# Recognition of 14 kDa phosphohistidine phosphatase by a nanobody

A loop methionine of the target, 14 kDa phosphohistidine phosphatase, lies where two of a nanobody's binding loops, CDR2 and CDR3, converge. Aromatic side chains stand nearby, and an adjacent helix presents aspartates to CDR1.

Target sequence: MCTQTKAAALMANIPLADIDPSGVFKYVLIRVHSKETDDDAEVDIVRGYGWAEYHADIYDKVSEELERSGDLDCECIGGGRIKHDAQAKKIHVYGYSMGFGRANHAVSTEKLKARYPDYEVTWDNEGY

Starting nanobody: QVQLVETGGGLVQTGGSLRLSCKASGRTYRIAATGWFRQAPGKERDFVAKIIFIFGSTTYADSVKGRFTISRDNASNMVYLLMNNLKPEDTAVYYCAAALEREDFGNSPSQFDYWGQGTQVTVSS

Folding the sequences together gives this model.
């Protein structure tokens, strides 16, 4: 039986990765989970944008949008930077957030590879 | 928004001890570092100590090294300043300040984004 909770149904419509189309910018890895204590639905998502002065700016915007329904709760589980070279079809994930710490870039890379299957997506734990 | 409230100030004799507390509330996940500053009458706001949260690293003004200790309780959103061996020249209003993330943290008041209202510390001879 495939009975989806409301949180799980909402999560099905959340892109796993959404990043700027090019450039070097801050990113965060966000854990989205159900507010219901007996609902273990959960997904990690990648968000990165050049407009952000702080990693928390990205987290604030995304979490506010996702939590608006009252069914979802968010946690930032780290950050870093993304270099998105669209001409070369390369994405590199690195660095950390001074506020949230280093994201698990391997997880972020998996999400990005799914979104950009024709890209070379790499990561390391160096830089800022 | 982030709000900071200092407590623990008061009157103490030379050689005594006090512990100041800074309680953060609001969007506390935005805070990357907390510092303590002090201002004596007619003087500028001087750096005392800071702690950078991600690394737990601490920095102290030379005038307080070995006597003051800054620490953080992550679970309670509290930052403390333990002040031992107090001297009359430590008399000041003590301010808790919070800095948002940045690449390099300095010790200037201009690098801190949120401030408490201050708590008076008076050290009598």
């Amino acid at each position: 039986m495939c009975t989806q909770t409301k949180a799980a149904a909402l999560m099905a419509n959340i892109p796993l990765a959404d990043i700027d189309p090019s450039g070097v910018f801050k990113y965060v890895l966000i854990r989205v989970h159900s507010k219901e204590t007996d609902d273990d639905a959960e997904v990690d998502i990648v968000r990165g944008y050049g407009w952000a002065e702080y990693h928390a700016d990205i987290y604030d915007k995304v979490s506010e949008e996702l939590e608006r329904s009252g069914d979802l709760d968010c946690e930032c589980i780290g950050g870093g930077r993304i270099k998105h070279d669209a001409q070369a079809k390369k994405i590199h994930v690195y660095g950390y957030s001074m506020g949230f710490g280093r994201a698990n870039h391997a997880v972020s890379t998996e999400k990005l590879k799914a979104r950009y299957p024709d890209y070379e997506v790499t990561w390391d734990n160096e830089g800022y | 928004q982030v709000q900071l409230v200092e407590t623990g100030g008061g009157l103490v004799q030379t050689g005594g001890s006090l512990r100041l507390s800074c309680k953060a509330s609001g969007r506390t996940y935005r805070i990357a570092a907390t510092g303590w500053f002090r201002q004596a009458p007619g003087k500028e706001r001087d750096f005392v100590a800071k702690i950078i949260f991600i690394f737990g690293s601490t920095t102290y003004a030379d005038s307080v090294k070995g006597r003051f200790t800054i620490s953080r309780d992550n679970a309670s959103n509290m930052v403390y300043l333990l002040m031992n061996n107090l001297k009359p020249e430590d008399t000041a209003v003590y301010y808790c300040a919070a800095a948002l993330e940045r690449e390099d943290f300095g010790n200037s008041p201009s690098q801190f984004d949120y401030w408490g209202q201050g708590t008076q510390v008076t050290v009598s001879s």

Numbering runs sequentially along each chain and follows no antibody scheme. The structures and binding effects, however plausible, are computed and have not been measured. Each candidate is made from and compared with the parent, the best design so far.

## Y29L+F55W

Y29L+F55W pushes predicted binding sharply downward. In the parent, binder Tyr29 lies against target Ala56, Tyr59, Asp60 and Phe100 and hydrogen-bonds to Asp60, while binder Phe55 rests on target Tyr96 and Met98. The candidate has no reliable placement. Leucine lacks both ring and hydroxyl, and tryptophan needs more room, so either could be responsible. The parent stays.

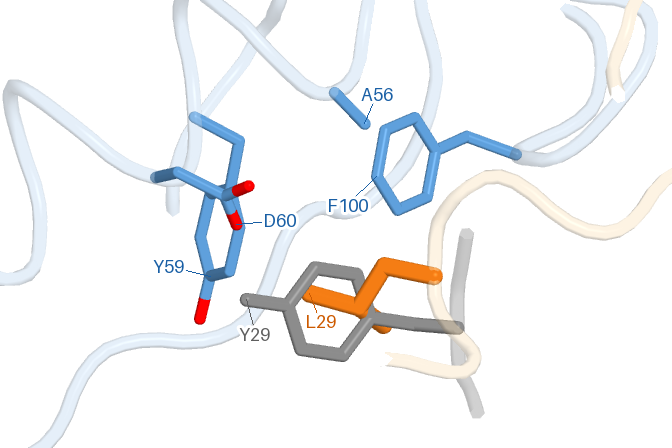
Y29L beside target Ala56, Tyr59, Asp60 and Phe100, with the old side chain gray, the new one orange and target residues blue. In every panel, a dashed line is a polar contact in that particular model; the text counts only contacts that most of the models share.

## L100K+E101W

Given L100K+E101W, binding is expected to be greatly diminished. Binder Leu100 covers target Tyr54, and binder Glu101 hydrogen-bonds to target Ser97 and to the backbone and side chain of His55. The candidate's orientation is uncertain, but a bulky indole probably cannot reproduce that polar network, and lysine puts charge into a nonpolar contact. Neither is kept.

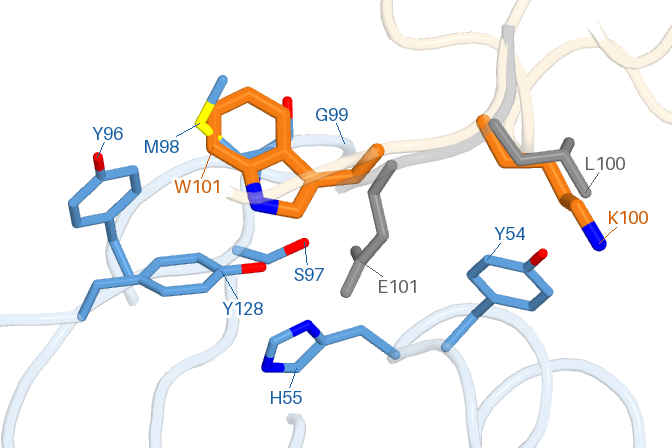
L100K+E101W laid onto the parent's pose, near target Tyr54, His55, Ser97 and Met98.

## G106S+Q111S

With G106S+Q111S, binding is expected to increase relative to the parent. Neither CDR3 position touches the target steadily, before or after, and binder Glu101 loses its contact with target Tyr54. The contacts do not explain the gain, though an effect on loop shape is possible. This candidate becomes the parent.

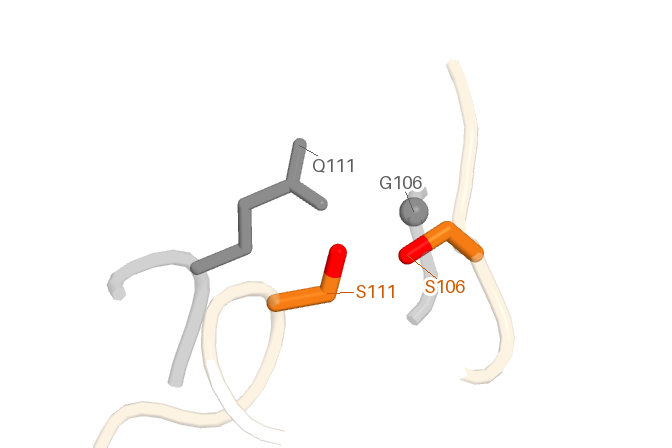
G106S+Q111S, with no target residue close enough to draw.

## R30T+E101D

What happens to predicted binding with R30T+E101D is that it falls steeply. Binder Arg30 forms salt bridges with target Asp57 and Asp60, which threonine cannot make. Binder Glu101 here hydrogen-bonds to target His55 and Tyr128; aspartate keeps the charge but, one carbon shorter, may not reach. No dependable complex emerges, and the pair is dropped.

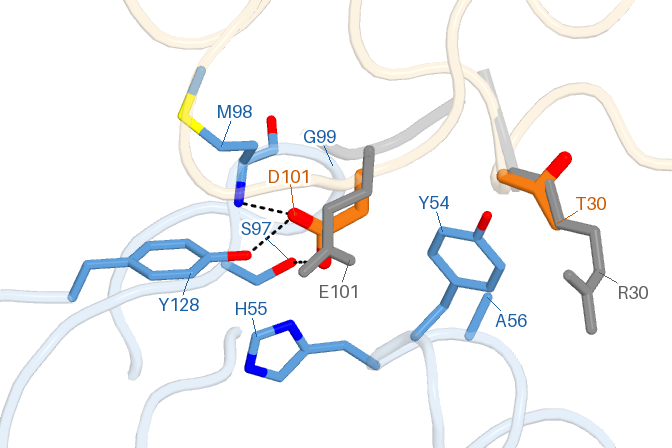
R30T+E101D near target Tyr54, His55, Ala56, Met98 and Tyr128.

## Y29F+R102K

When Y29F+R102K is introduced, the modelled complex is much weaker. Binder Phe29 keeps the tyrosine's packing partners but loses the hydrogen bond to target Asp60. At binder position 102, lysine only grazes target Met98 and Tyr128, as arginine does. The missing hydroxyl is the more visible explanation, although the lysine may contribute. The parent is retained.

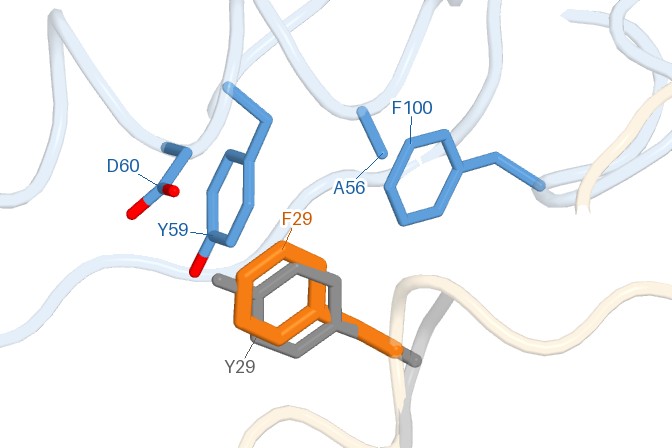
Y29F beside target Ala56, Tyr59, Asp60 and Phe100.

## L100F+F105M

Consider L100F+F105M, which worsens predicted binding. The binder's new Phe100 still meets target Tyr54, but its Met105 hardly reaches target Met98, against which the old ring lay. Binder Phe55 also leaves Met98. This poorer coverage may outweigh new contacts, including a hydrogen bond from binder Glu101 to the Met98 backbone and a salt bridge from binder Glu103 to target Arg81. Both replacements are discarded.

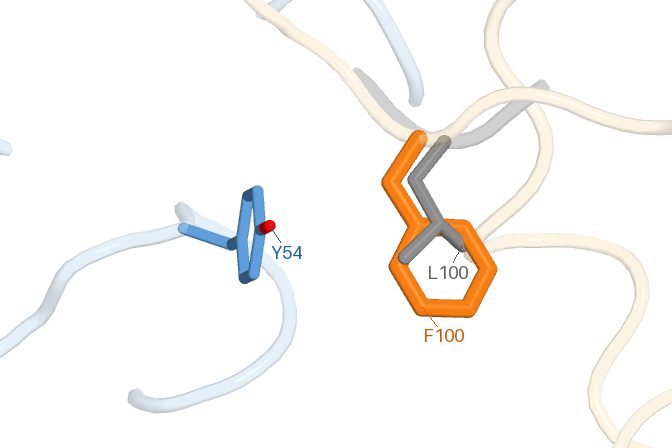
L100F beside target Tyr54.

## R30Y+F105Y

R30Y+F105Y pushes predicted binding strongly upward. Binder Tyr30 gives up arginine's salt bridges, spreads across target Tyr54, Ala56, Asp57 and Asp60, and hydrogen-bonds to Asp57. Binder Tyr105 preserves the contact with target Met98, while binder Tyr29 loses target Ala56. The acidic helix seems to suit a broad ring with a polar tip, though neither replacement is tested alone. Both enter the parent.

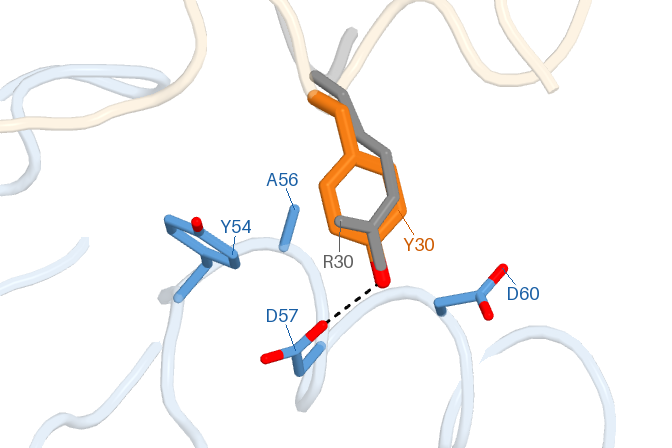
R30Y beside target Tyr54, Ala56, Asp57 and Asp60.

## Y30N+A32Y+Y105M

Given Y30N+A32Y+Y105M, the prediction is for much poorer binding, without a well-defined complex. The binder loses the Tyr30 ring from the target helix and the Tyr105 ring from target Met98. Its small Ala32, also against Met98, becomes a large aromatic. Lost packing and crowding are both plausible causes, and the parent stands.

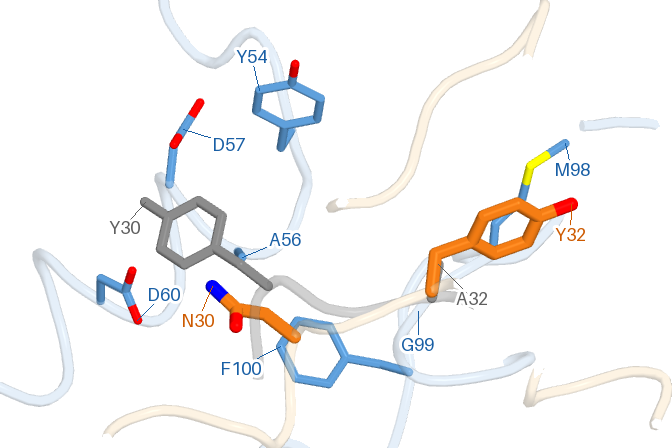
Y30N+A32Y near target Tyr54, Asp57, Asp60 and Met98.

## I31K+A32V+I54T

With I31K+A32V+I54T, binding is expected to fall far below the parent's. Binder Ile54 spans target Tyr96, Met98, Gly99 and Gly101; threonine adds a hydrogen bond to the Met98 backbone but abandons the glycines. Binder Val32 reaches target Gly99 as well as Met98, Lys31 loses isoleucine's faint touch on Gly99, and binder Arg27 no longer packs against target Asp60. The target loop may prefer nonpolar cover to an extra hydrogen bond, but the effects cannot be separated. None is carried forward.

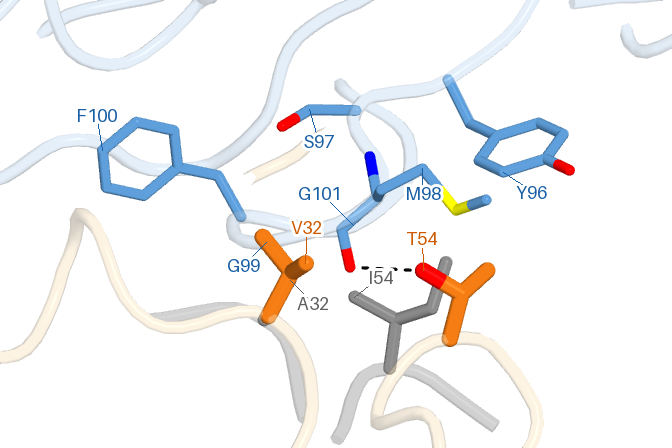
A32V+I54T along the target loop from Tyr96 to Gly101.

## I52W+E101I

Under I52W+E101I, computed binding goes down markedly, and the binder's placement becomes doubtful. An isoleucine side chain cannot make the hydrogen bonds of binder Glu101 to target His55. Binder Ile52 only brushes target Met98, yet tryptophan could overfill that space. The parent is unchanged.

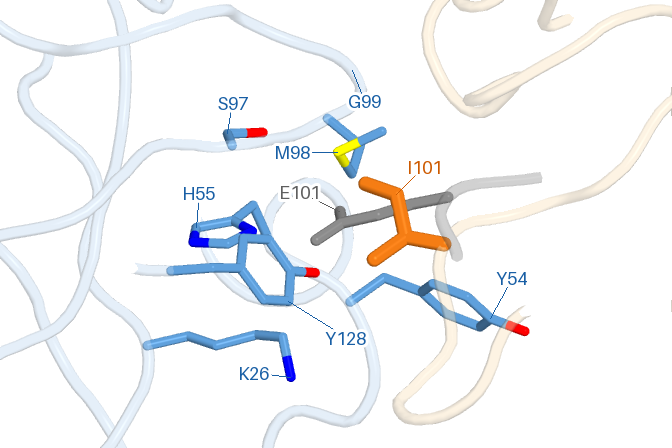
E101I among target Lys26, Tyr54, His55, Ser97, Met98 and Tyr128.

## A32Q+R102Y

When A32Q+R102Y is introduced, the predicted complex is far weaker and its geometry unsettled. Binder Ala32 sits directly against target Met98, where a longer, polar glutamine may not fit. Binder Arg102 has only glancing contact with target Met98 and Tyr128, but could matter to the shape of CDR3. The pair is set aside.

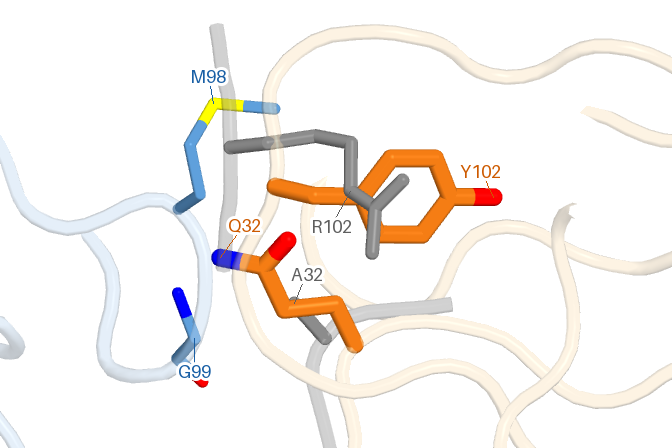
A32Q+R102Y near target Met98 and Gly99.

## T34M+D104E+P109E

Consider T34M+D104E+P109E, which improves predicted binding. None of these binder positions makes lasting contact with the target in either design, so the interface offers no direct explanation. Internal packing, loop conformation or overall charge might be involved. The candidate becomes the parent.

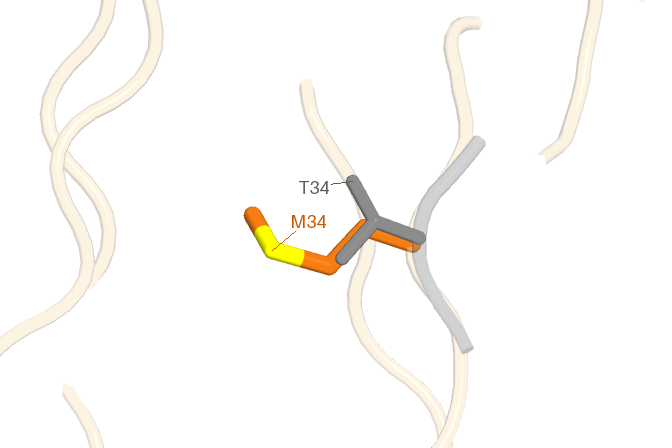
T34M, with no target residue near enough to show.

## F55Y+R102H

F55Y+R102H moves predicted binding downward. Binder Tyr55 stays on target Met98 but exchanges packing against target Tyr96 for a hydrogen bond. Binder His102 is as peripheral as the arginine, and binder Glu101 gains a hydrogen bond to the Met98 backbone. Nonpolar contact with Tyr96 may be worth more than these bonds, although histidine could share the blame. The parent remains.

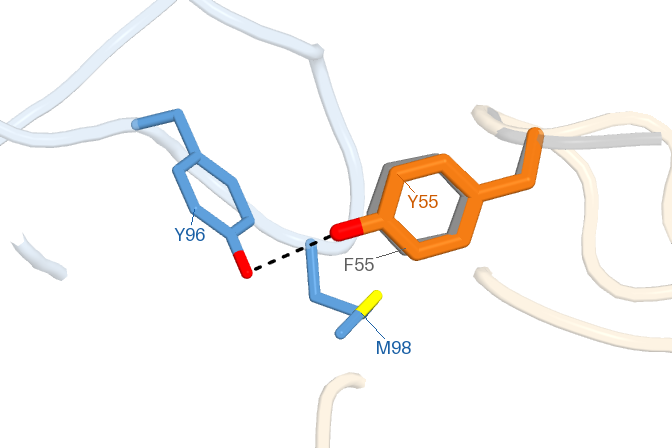
F55Y beside target Tyr96 and Met98.

## Y29R+R102Y

Given Y29R+R102Y, expected binding is severely diminished, with no trustworthy bound arrangement. Arginine might in principle pair with target Asp60, but it sacrifices the ring that binder Tyr29 lays against target Tyr59 and Phe100. The accompanying loss of binder Arg102 again clouds attribution. Neither replacement is adopted.

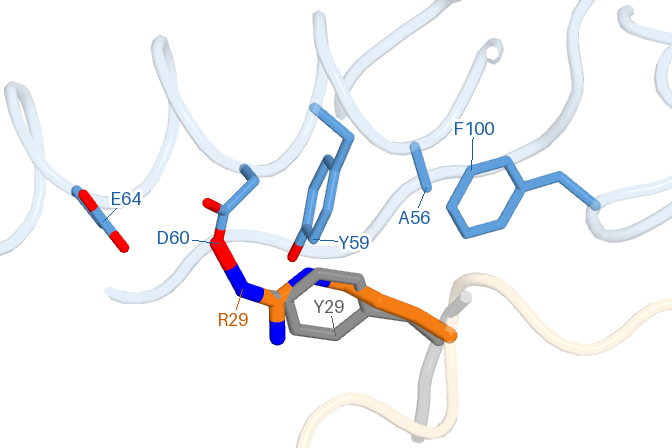
Y29R near target Ala56, Tyr59, Asp60, Glu64 and Phe100.

## Y30R+A99R

With Y30R+A99R, binding is expected to decrease greatly, and the complex cannot be placed with confidence. The binder forfeits the broad packing of Tyr30 and its hydrogen bond to target Asp57. Earlier parents accommodate Arg30, however, which casts suspicion on binder position 99 too: its alanine has no steady target contact, and a long, charged replacement could disturb CDR3. The parent is kept.

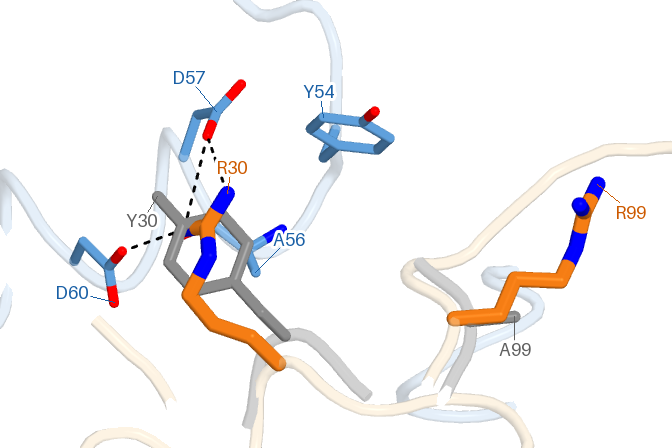
Y30R+A99R near target Tyr54, Ala56, Asp57 and Asp60.

## The resulting design

The best design carries R30Y+T34M+D104E+F105Y+G106S+P109E+Q111S. Its predicted binding is far better than the starting nanobody's, and its interface is modelled with confidence.

Final sequence: QVQLVETGGGLVQTGGSLRLSCKASGRTYYIAAMGWFRQAPGKERDFVAKIIFIFGSTTYADSVKGRFTISRDNASNMVYLLMNNLKPEDTAVYYCAAALEREEYSNSESSFDYWGQGTQVTVSS

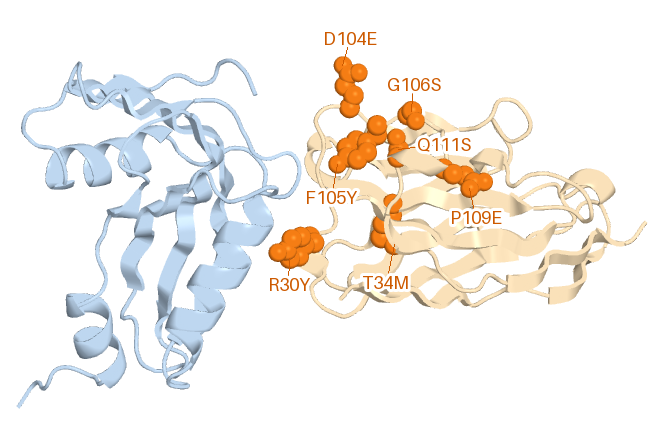
The whole final complex, with the target pale blue, the binder pale orange and side chains that differ from the start as orange spheres.

## What the target wants

Along the target helix, the predictions favor rings that also donate hydrogen bonds: binder Tyr29 to Asp60 and binder Tyr30 to Asp57, supported by a salt bridge from binder Arg27 to Asp60. Around target Met98, they favor a binder with small Ala32, nonpolar Ile54 and Phe55, and an aromatic ring at 105. Binder Leu100 covers target Tyr54, while binder Glu101 supplies a long carboxylate that hydrogen-bonds to target His55, Ser97 and the Gly99 backbone.

The predictions disfavor candidates that remove those rings, enlarge binder position 32, make 54 or 55 more polar, or replace Glu101 or Arg102. Because replacements always come in groups, each preference is an inference. Positions outside the contact surface, particularly in CDR3, also offer room for predicted gains.